User: I have a nanobody design against a DUF721 domain-containing protein from Planctomycetaceae. How does it sit?

Target: MDDLSAGRPLRVSSVMRQLVRTRGIAEESAQAHLDQMWKKTAGERVAKVSWVRKLREGVLEIAVRNGGILEELTCYLKHDLLTELQQNYPDQKISSLKFVRVNQG

Starting nanobody: EVQLVESGGGLVQAGGSLRLSCAASGRTDSIKTMGWFRQAPGKERTFVARIEWKSGIAYYADSVKGRFTISRDNAKNTVYLQMNSLKPEDTAIYYCAANVKKPDGSLELYWGQGTQVTVSS

Here is the predicted structure of the unmutated complex.
Amino acid sequence: MDDLSAGRPLRVSSVMRQLVRTRGIAEESAQAHLDQMWKKTAGERVAKVSWVRKLREGVLEIAVRNGGILEELTCYLKHDLLTELQQNYPDQKISSLKFVRVNQG
Amino acid sequence: EVQLVESGGGLVQAGGSLRLSCAASGRTDSIKTMGWFRQAPGKERTFVARIEWKSGIAYYADSVKGRFTISRDNAKNTVYLQMNSLKPEDTAIYYCAANVKKPDGSLELYWGQGTQVTVSS
């Protein structure tokens, strides 16, 4: 930030990281990151009717508002999804998936 | 992408047997899991069985355990469902499904057209 007025290339990445860490934005960014992780892994069709509720003690809990998609997730897709999440996001230390039905219709 | 073609459905007496087949074509090297769902009249589509493509490990719905056997032939990109001791409640359209990893890294479930199985008492 400070170097923009001097006409030199600015190393903004370090300042932006500090600002994100020192504000409550990091907490909302962590939730947004989990939602993006889920959408990228599960795809648009599933993500339209599902979202991350929480990640606690390695359990990634997903809310699902569609009974057919819940059946697919619980009985068919779960193991493949967990494998992909663990391979692509090892830093999240996910050990299991939990799907919960929510009543929105 | 991936196309799935089922065959082997038909009419059978209770206690009888049928063998369903599902051949996959297209980008089959990305298949993670293949299996079967079924949809009875007026009901939601429900899980029947799946087989992990690489490991060959099979999983079954409780309602079909001991009666149905899923198997695969990797060389033919084909999954089979051997259905024994059929009951009238097994009457449904049976859909082949394949869970495929897309180039963007997401998983997508592909479906066949379905094959009718009717079990008369």

Expert: All structures and outcomes here come from computation, not measurement. Numbering is sequential along each chain, not an antibody scheme.

The nanobody lies against a mostly helical patch. Its Thr33 and Gly35 in CDR1, Arg50 in CDR2, Ala97 and Leu109 in CDR3, and framework Phe37 and Phe47 surround target Tyr76. Its Thr33 and Asn99 hydrogen-bond to target Asp80, while Lys32 and Lys101 form salt bridges with target Glu84. This design is our initial template, the best so far, and every substitution is in the nanobody.

User: Do aspartate in place of Gly35, glycine in place of Ala97 and methionine in place of Leu109 leave the target bound more firmly?

Expert: No, far less firmly, by prediction, and no reliable pose emerges. All three original residues touch target Tyr76. Aspartate may bury a charge beside the ring while glycine removes packing, but their effects cannot be separated.

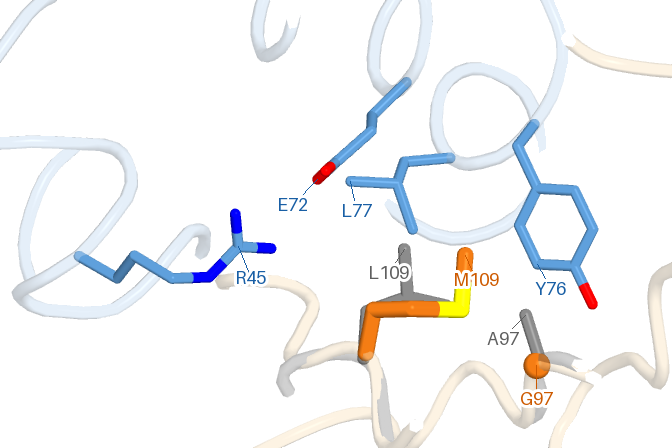
Met109 and Gly97 overlaid on the template's pose near target Glu72, Tyr76 and Leu77, with old side chains gray, new ones orange and target residues blue. Only one of the repeated predictions is pictured each time, with dashes for its possible hydrogen bonds; the discussion ignores those that don't recur across predictions.

User: Do asparagine in place of Arg50, histidine in place of Asn99 and serine in place of Leu109 do anything to binding?

Expert: Yes, they greatly weaken predicted binding, leaving the pose uncertain. Arg50 hydrogen-bonds to the backbone of target Cys75, Asn99 to target Asp80, and Leu109 packs against target Glu72, Tyr76 and Leu77. Shorter or differently shaped side chains may fail to keep those contacts.

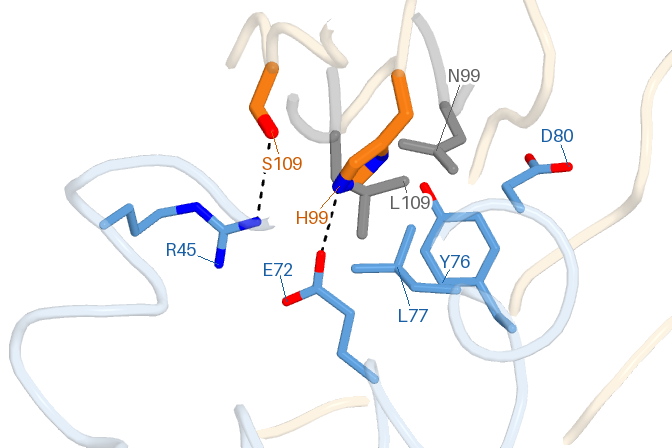
His99 and Ser109 near target Glu72, Tyr76, Leu77 and Asp80.

User: With isoleucine in place of Arg50, aspartate in place of Glu52 and asparagine in place of Asp104, is binding tightened or loosened?

Expert: Much loosened, by the look of the prediction, with no dependable pose. Glu52 and Asp104 only graze target His79 and Lys40, respectively. That makes position 50 the likeliest cause, since isoleucine's side chain cannot hydrogen-bond, though it is not changed alone.

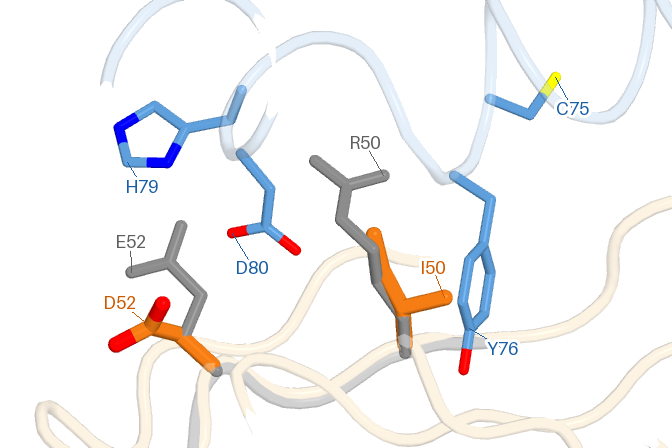
Ile50 and Asp52 overlaid on the template's pose near target Cys75, Tyr76 and His79.

User: Can alanine in place of Gly35 be regarded as beneficial for engaging the target?

Expert: Yes, it is predicted to be beneficial. Glycine's backbone hydrogen bond to target Tyr76 gives way to packing by alanine. Nanobody Thr33 and Asn99 gain backbone hydrogen bonds to that tyrosine, and Asn99 also packs against it. The methyl group probably fills a small gap and seats the ring better. This mutant becomes the template.

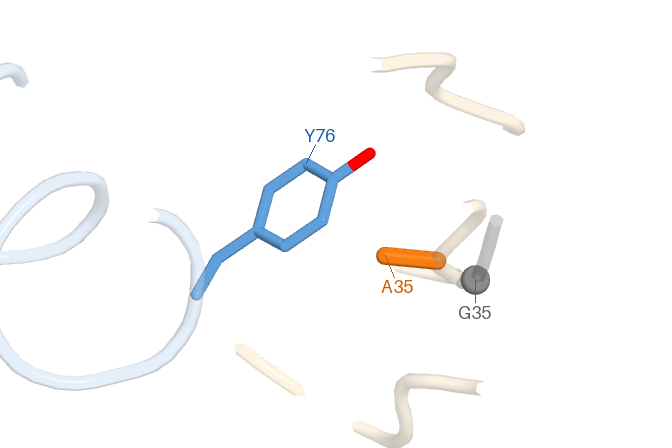
Alanine in place of Gly35 beside target Tyr76.

User: Is arginine in place of Lys32 a neutral change?

Expert: No, it is predicted to be detrimental. Lysine packs against target Asp80 and pairs with Glu84, whereas arginine here only brushes Asp80 and loses the salt bridge. Keeping the charge does not guarantee keeping the geometry, so the template retains lysine.

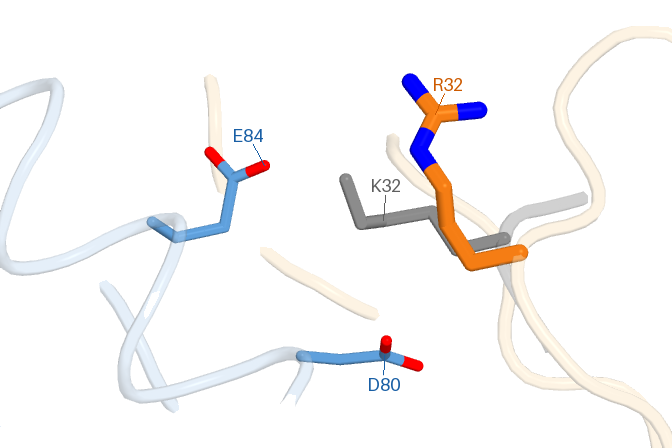
Arginine in place of Lys32 near target Asp80 and Glu84.

User: Do glycine in place of Ser30 and phenylalanine in place of Leu107 push affinity up or down?

Expert: Predicted affinity goes sharply down. Position 30 has no lasting target contact either way. In CDR3, phenylalanine keeps leucine's packing on target Asp80, Leu81 and Glu84 but loses the backbone-to-backbone hydrogen bond with Thr41. Nanobody Lys32 also loses its salt bridge. Either substitution could contribute.

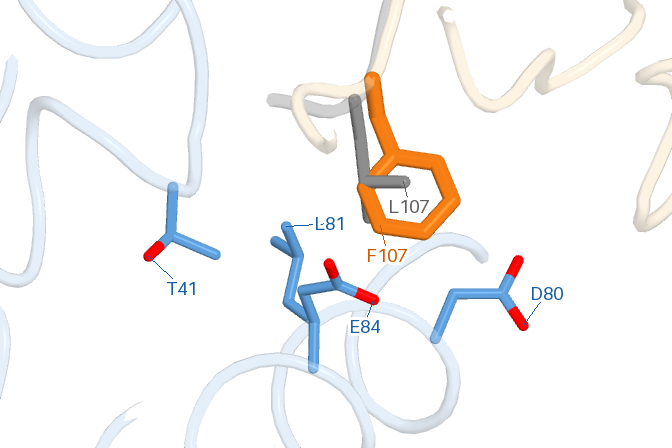
Phenylalanine in place of Leu107 near target Thr41, Asp80, Leu81 and Glu84.

User: I'm curious whether isoleucine in place of Met34, leucine in place of Ala97 and glycine in place of Leu107 give a firmer hold.

Expert: No, the predicted hold is far weaker, and the pose is unresolved. Met34 hardly reaches target Tyr76, but Ala97 sits against it, so leucine may crowd the ring. Glycine also removes the side chain that covers target Leu81.

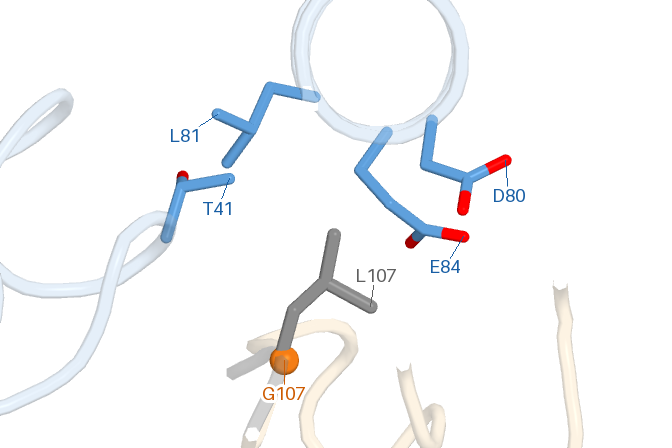
Gly107 overlaid on the template's pose near target Thr41, Asp80, Leu81 and Glu84.

User: Do arginine in place of Thr33, histidine in place of Glu52 and tyrosine in place of Ala97 affect binding at all?

Expert: Yes, they weaken it severely in the prediction, which finds no convincing pose. Glu52 is peripheral, but Thr33 and Ala97 both pack against and hydrogen-bond to target Tyr76. Much larger side chains plausibly cannot fit there.

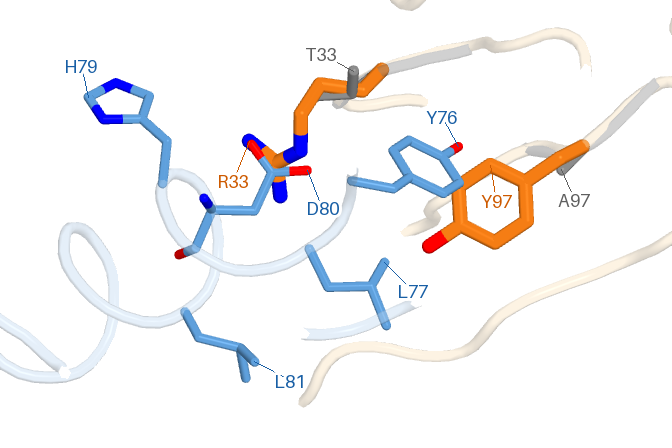
Arg33 and Tyr97 overlaid on the template's pose near target Tyr76, Leu77 and Asp80.

User: With only phenylalanine in place of Leu107, is binding tightened or loosened?

Expert: Loosened, according to the prediction. Phenylalanine keeps leucine's contacts and adds packing on target Thr41. However, nanobody Lys32 loses its bridge to target Glu84, and Asn99 stops packing on target Tyr76. In this template, the local gain seems outweighed by losses elsewhere.

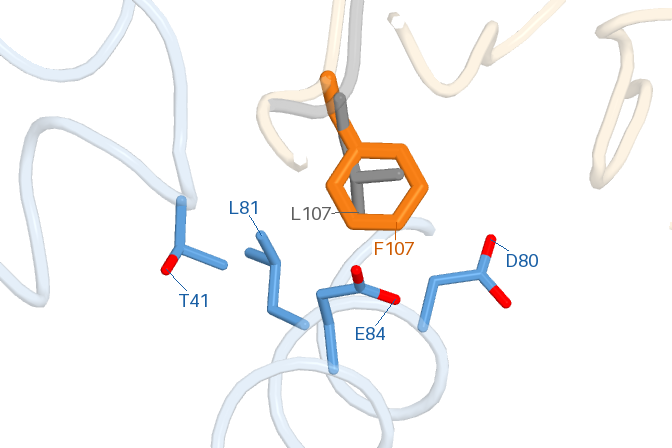
Phenylalanine in place of Leu107 beside target Thr41, Asp80, Leu81 and Glu84.

User: Can isoleucine in place of Thr33 be considered beneficial?

Expert: No, it is predicted to be highly detrimental, with no trustworthy pose. Threonine packs on target Tyr76 and hydrogen-bonds to Asp80. Isoleucine is similarly branched but larger and has no hydroxyl, suggesting that this spot needs a small hydrogen-bond donor.

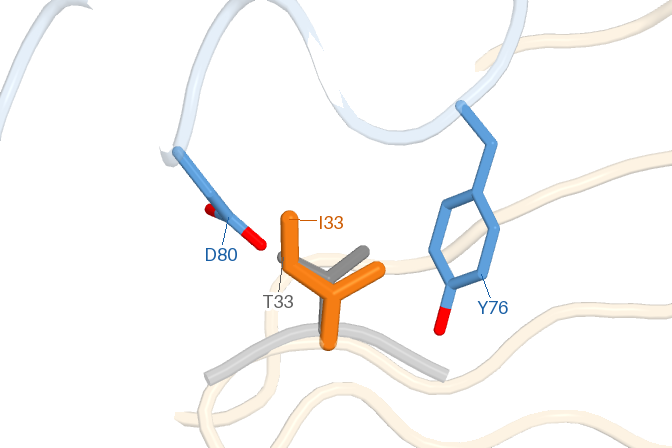
Ile33 overlaid on the template's pose near target Tyr76 and Asp80.

User: Are glutamine in place of Lys32, lysine in place of Arg50 and alanine in place of Leu107 neutral together?

Expert: No, they are expected to be very detrimental, and the pose is uncertain. Glutamine cannot form a salt bridge with target Glu84, lysine may not reproduce arginine's bond to the target backbone, and alanine offers less surface to target Leu81. No single culprit is identifiable.

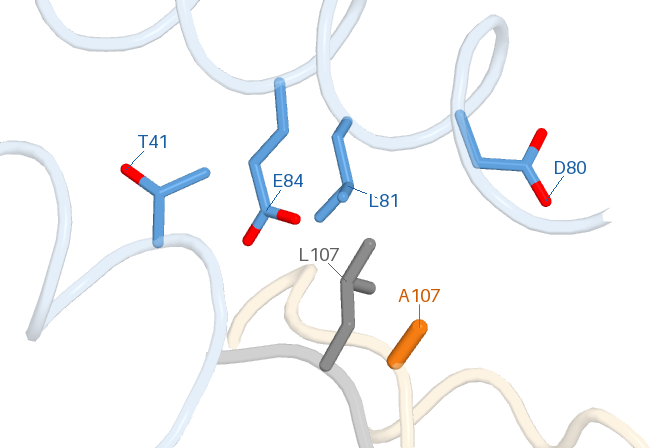
Alanine in place of Leu107 near target Thr41, Asp80, Leu81 and Glu84.

User: I'd welcome your opinion on whether phenylalanine in place of Ala97 pushes affinity up or down.

Expert: Far down, as computed, with no reliable pose. Alanine lies directly against target Tyr76, and a second ring probably competes for the same space. Crowding would also fit the mutants carrying leucine or tyrosine here.

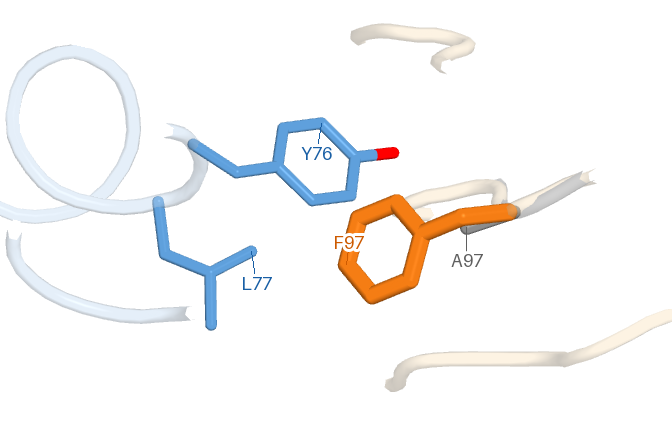
Phe97 overlaid on the template's pose near target Tyr76 and Leu77.

User: Do arginine in place of Lys32 and serine in place of Thr33 leave the target bound more firmly?

Expert: Yes, more firmly, by prediction. Arginine gives up packing on target Asp80 but now makes the bridge to Glu84. Serine keeps threonine's contacts and adds a hydrogen bond to target Tyr76. Nanobody Met34 gains a backbone bond to that tyrosine, while Ala97 loses contact with it. Since arginine alone fares worse, serine appears to help, perhaps by letting CDR1 settle differently. This mutant becomes the template.

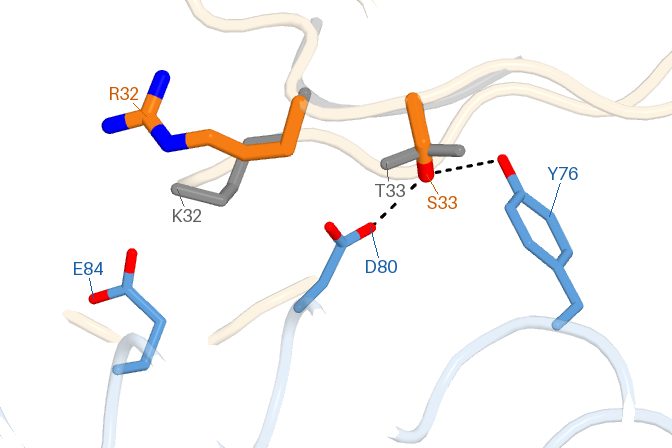
Ser33 and Arg32 near target Tyr76, Asp80 and Glu84.

User: Do glycine in place of Ala35 and serine in place of Lys54 do anything to binding?

Expert: Yes, they greatly weaken predicted binding. Position 54 makes no steady contact either way. Glycine trades packing on target Tyr76 for a backbone bond, and nanobody Ser33 and Asn99 lose some of their hold on that residue. Ala97 regains its Tyr76 contacts and Glu52 bonds to target His79, apparently without compensating. This agrees with alanine's earlier benefit, although two positions change.

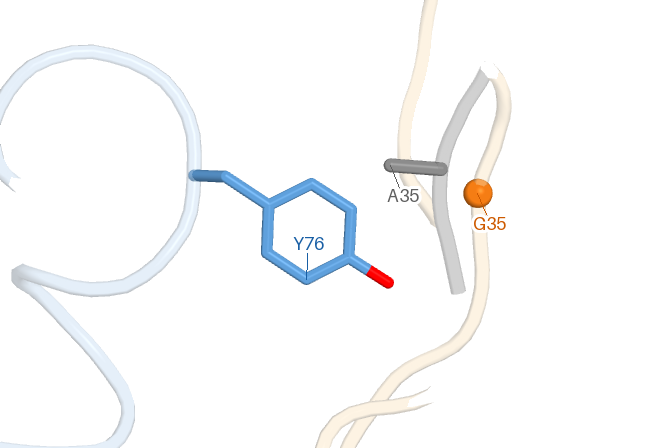
Glycine in place of Ala35 beside target Tyr76.

User: With serine in place of Glu52, glycine in place of Tyr59 and phenylalanine in place of Leu107, is binding tightened or loosened?

Expert: Tightened, by the look of the prediction. Both CDR2 positions give up faint contact with target His79. Phenylalanine adds packing on target Thr41 and keeps the backbone bond, and this time the bridge from nanobody position 32 survives. Nanobody Met34 loses its bond to target Tyr76, and Asn99 its packing there. Phenylalanine hurts in an earlier template, so its surroundings may matter, but these contacts do not clearly explain the gain. All three substitutions enter the template.

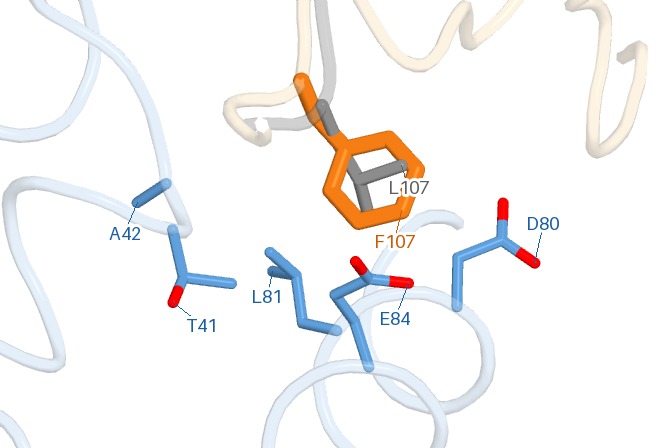
Phenylalanine in place of Leu107 near target Thr41, Ala42, Asp80, Leu81 and Glu84.

User: Can aspartate in place of Ser33, glycine in place of Lys101 and leucine in place of Phe107 be regarded as beneficial?

Expert: No, they are predicted to be strongly detrimental, with no settled pose. Aspartate puts a negative charge where serine bonds to target Asp80, and glycine removes a salt bridge to target Glu84. Both seem likelier causes than leucine, which earlier templates accommodate.

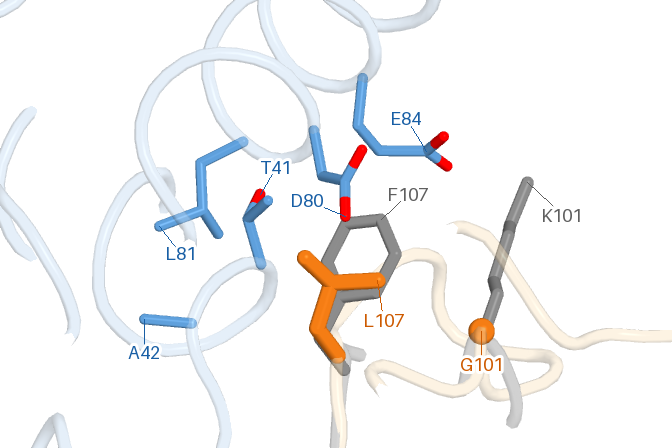
Leu107 and Gly101 overlaid on the template's pose near target Thr41, Leu81 and Glu84.

User: Is aspartate in place of Asn99 a neutral change?

Expert: No, it is very detrimental in the prediction, which yields no dependable pose. Asparagine hydrogen-bonds to target Tyr76 and Asp80 and packs on Leu77. Aspartate has nearly the same shape but swaps an amide donor for a negative charge, probably repelling Asp80.

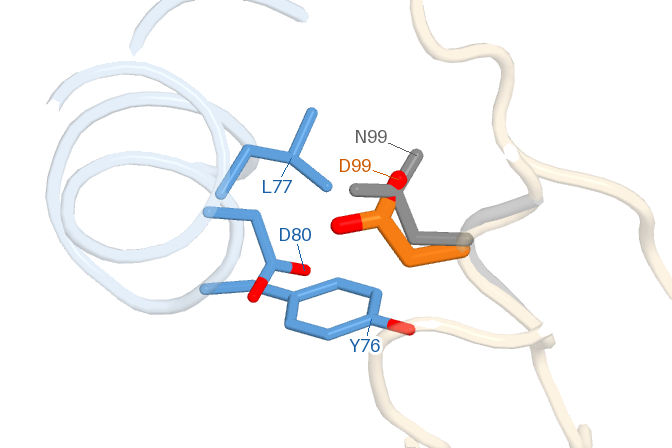
Asp99 overlaid on the template's pose near target Tyr76, Leu77 and Asp80.

User: Which design is best overall, and what does this target want?

Expert: The best carries Arg32, Ser33, Ala35, Ser52, Gly59 and Phe107. It is predicted to bind far better than the starting design, with a confidently modelled interface.

Final nanobody: EVQLVESGGGLVQAGGSLRLSCAASGRTDSIRSMAWFRQAPGKERTFVARISWKSGIAGYADSVKGRFTISRDNAKNTVYLQMNSLKPEDTAIYYCAANVKKPDGSFELYWGQGTQVTVSS

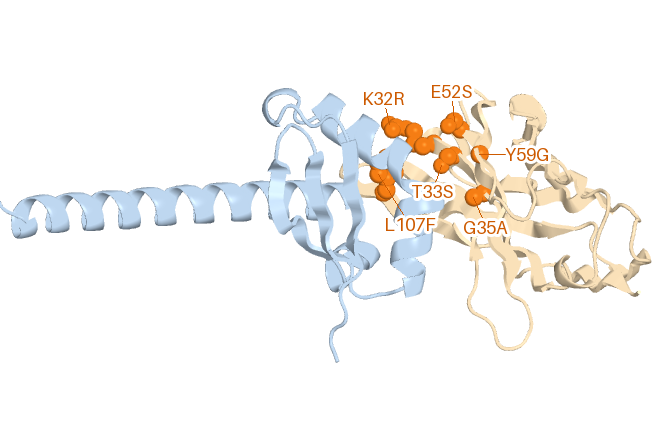
The whole final complex, with the target pale blue, the nanobody pale orange and side chains that differ from the start as orange spheres.

The predictions favor a close fit around target Tyr76, with small nanobody side chains at 33, 35 and 97: serine, alanine and alanine. Nanobody Phe37, Phe47 and Leu109 pack around that ring, and Trp111 rests against target Glu72.

They also favor donors and positive charges facing the target's acids. Nanobody Ser33 and Asn99 hydrogen-bond to target Asp80, and Arg50 now forms a salt bridge with it while bonding to the Tyr76 backbone. Nanobody Arg32 and Lys101 pair with target Glu84. Position 107 suits a large hydrophobic side chain over target Leu81, with its backbone bonded to target Thr41.

The predictions argue against bulk at 97, isoleucine at 33, glycine at 35 and negative charge beside target Asp80. Arg32 and Phe107 each hurt alone and appear in better designs only alongside other substitutions, so both need judging in context.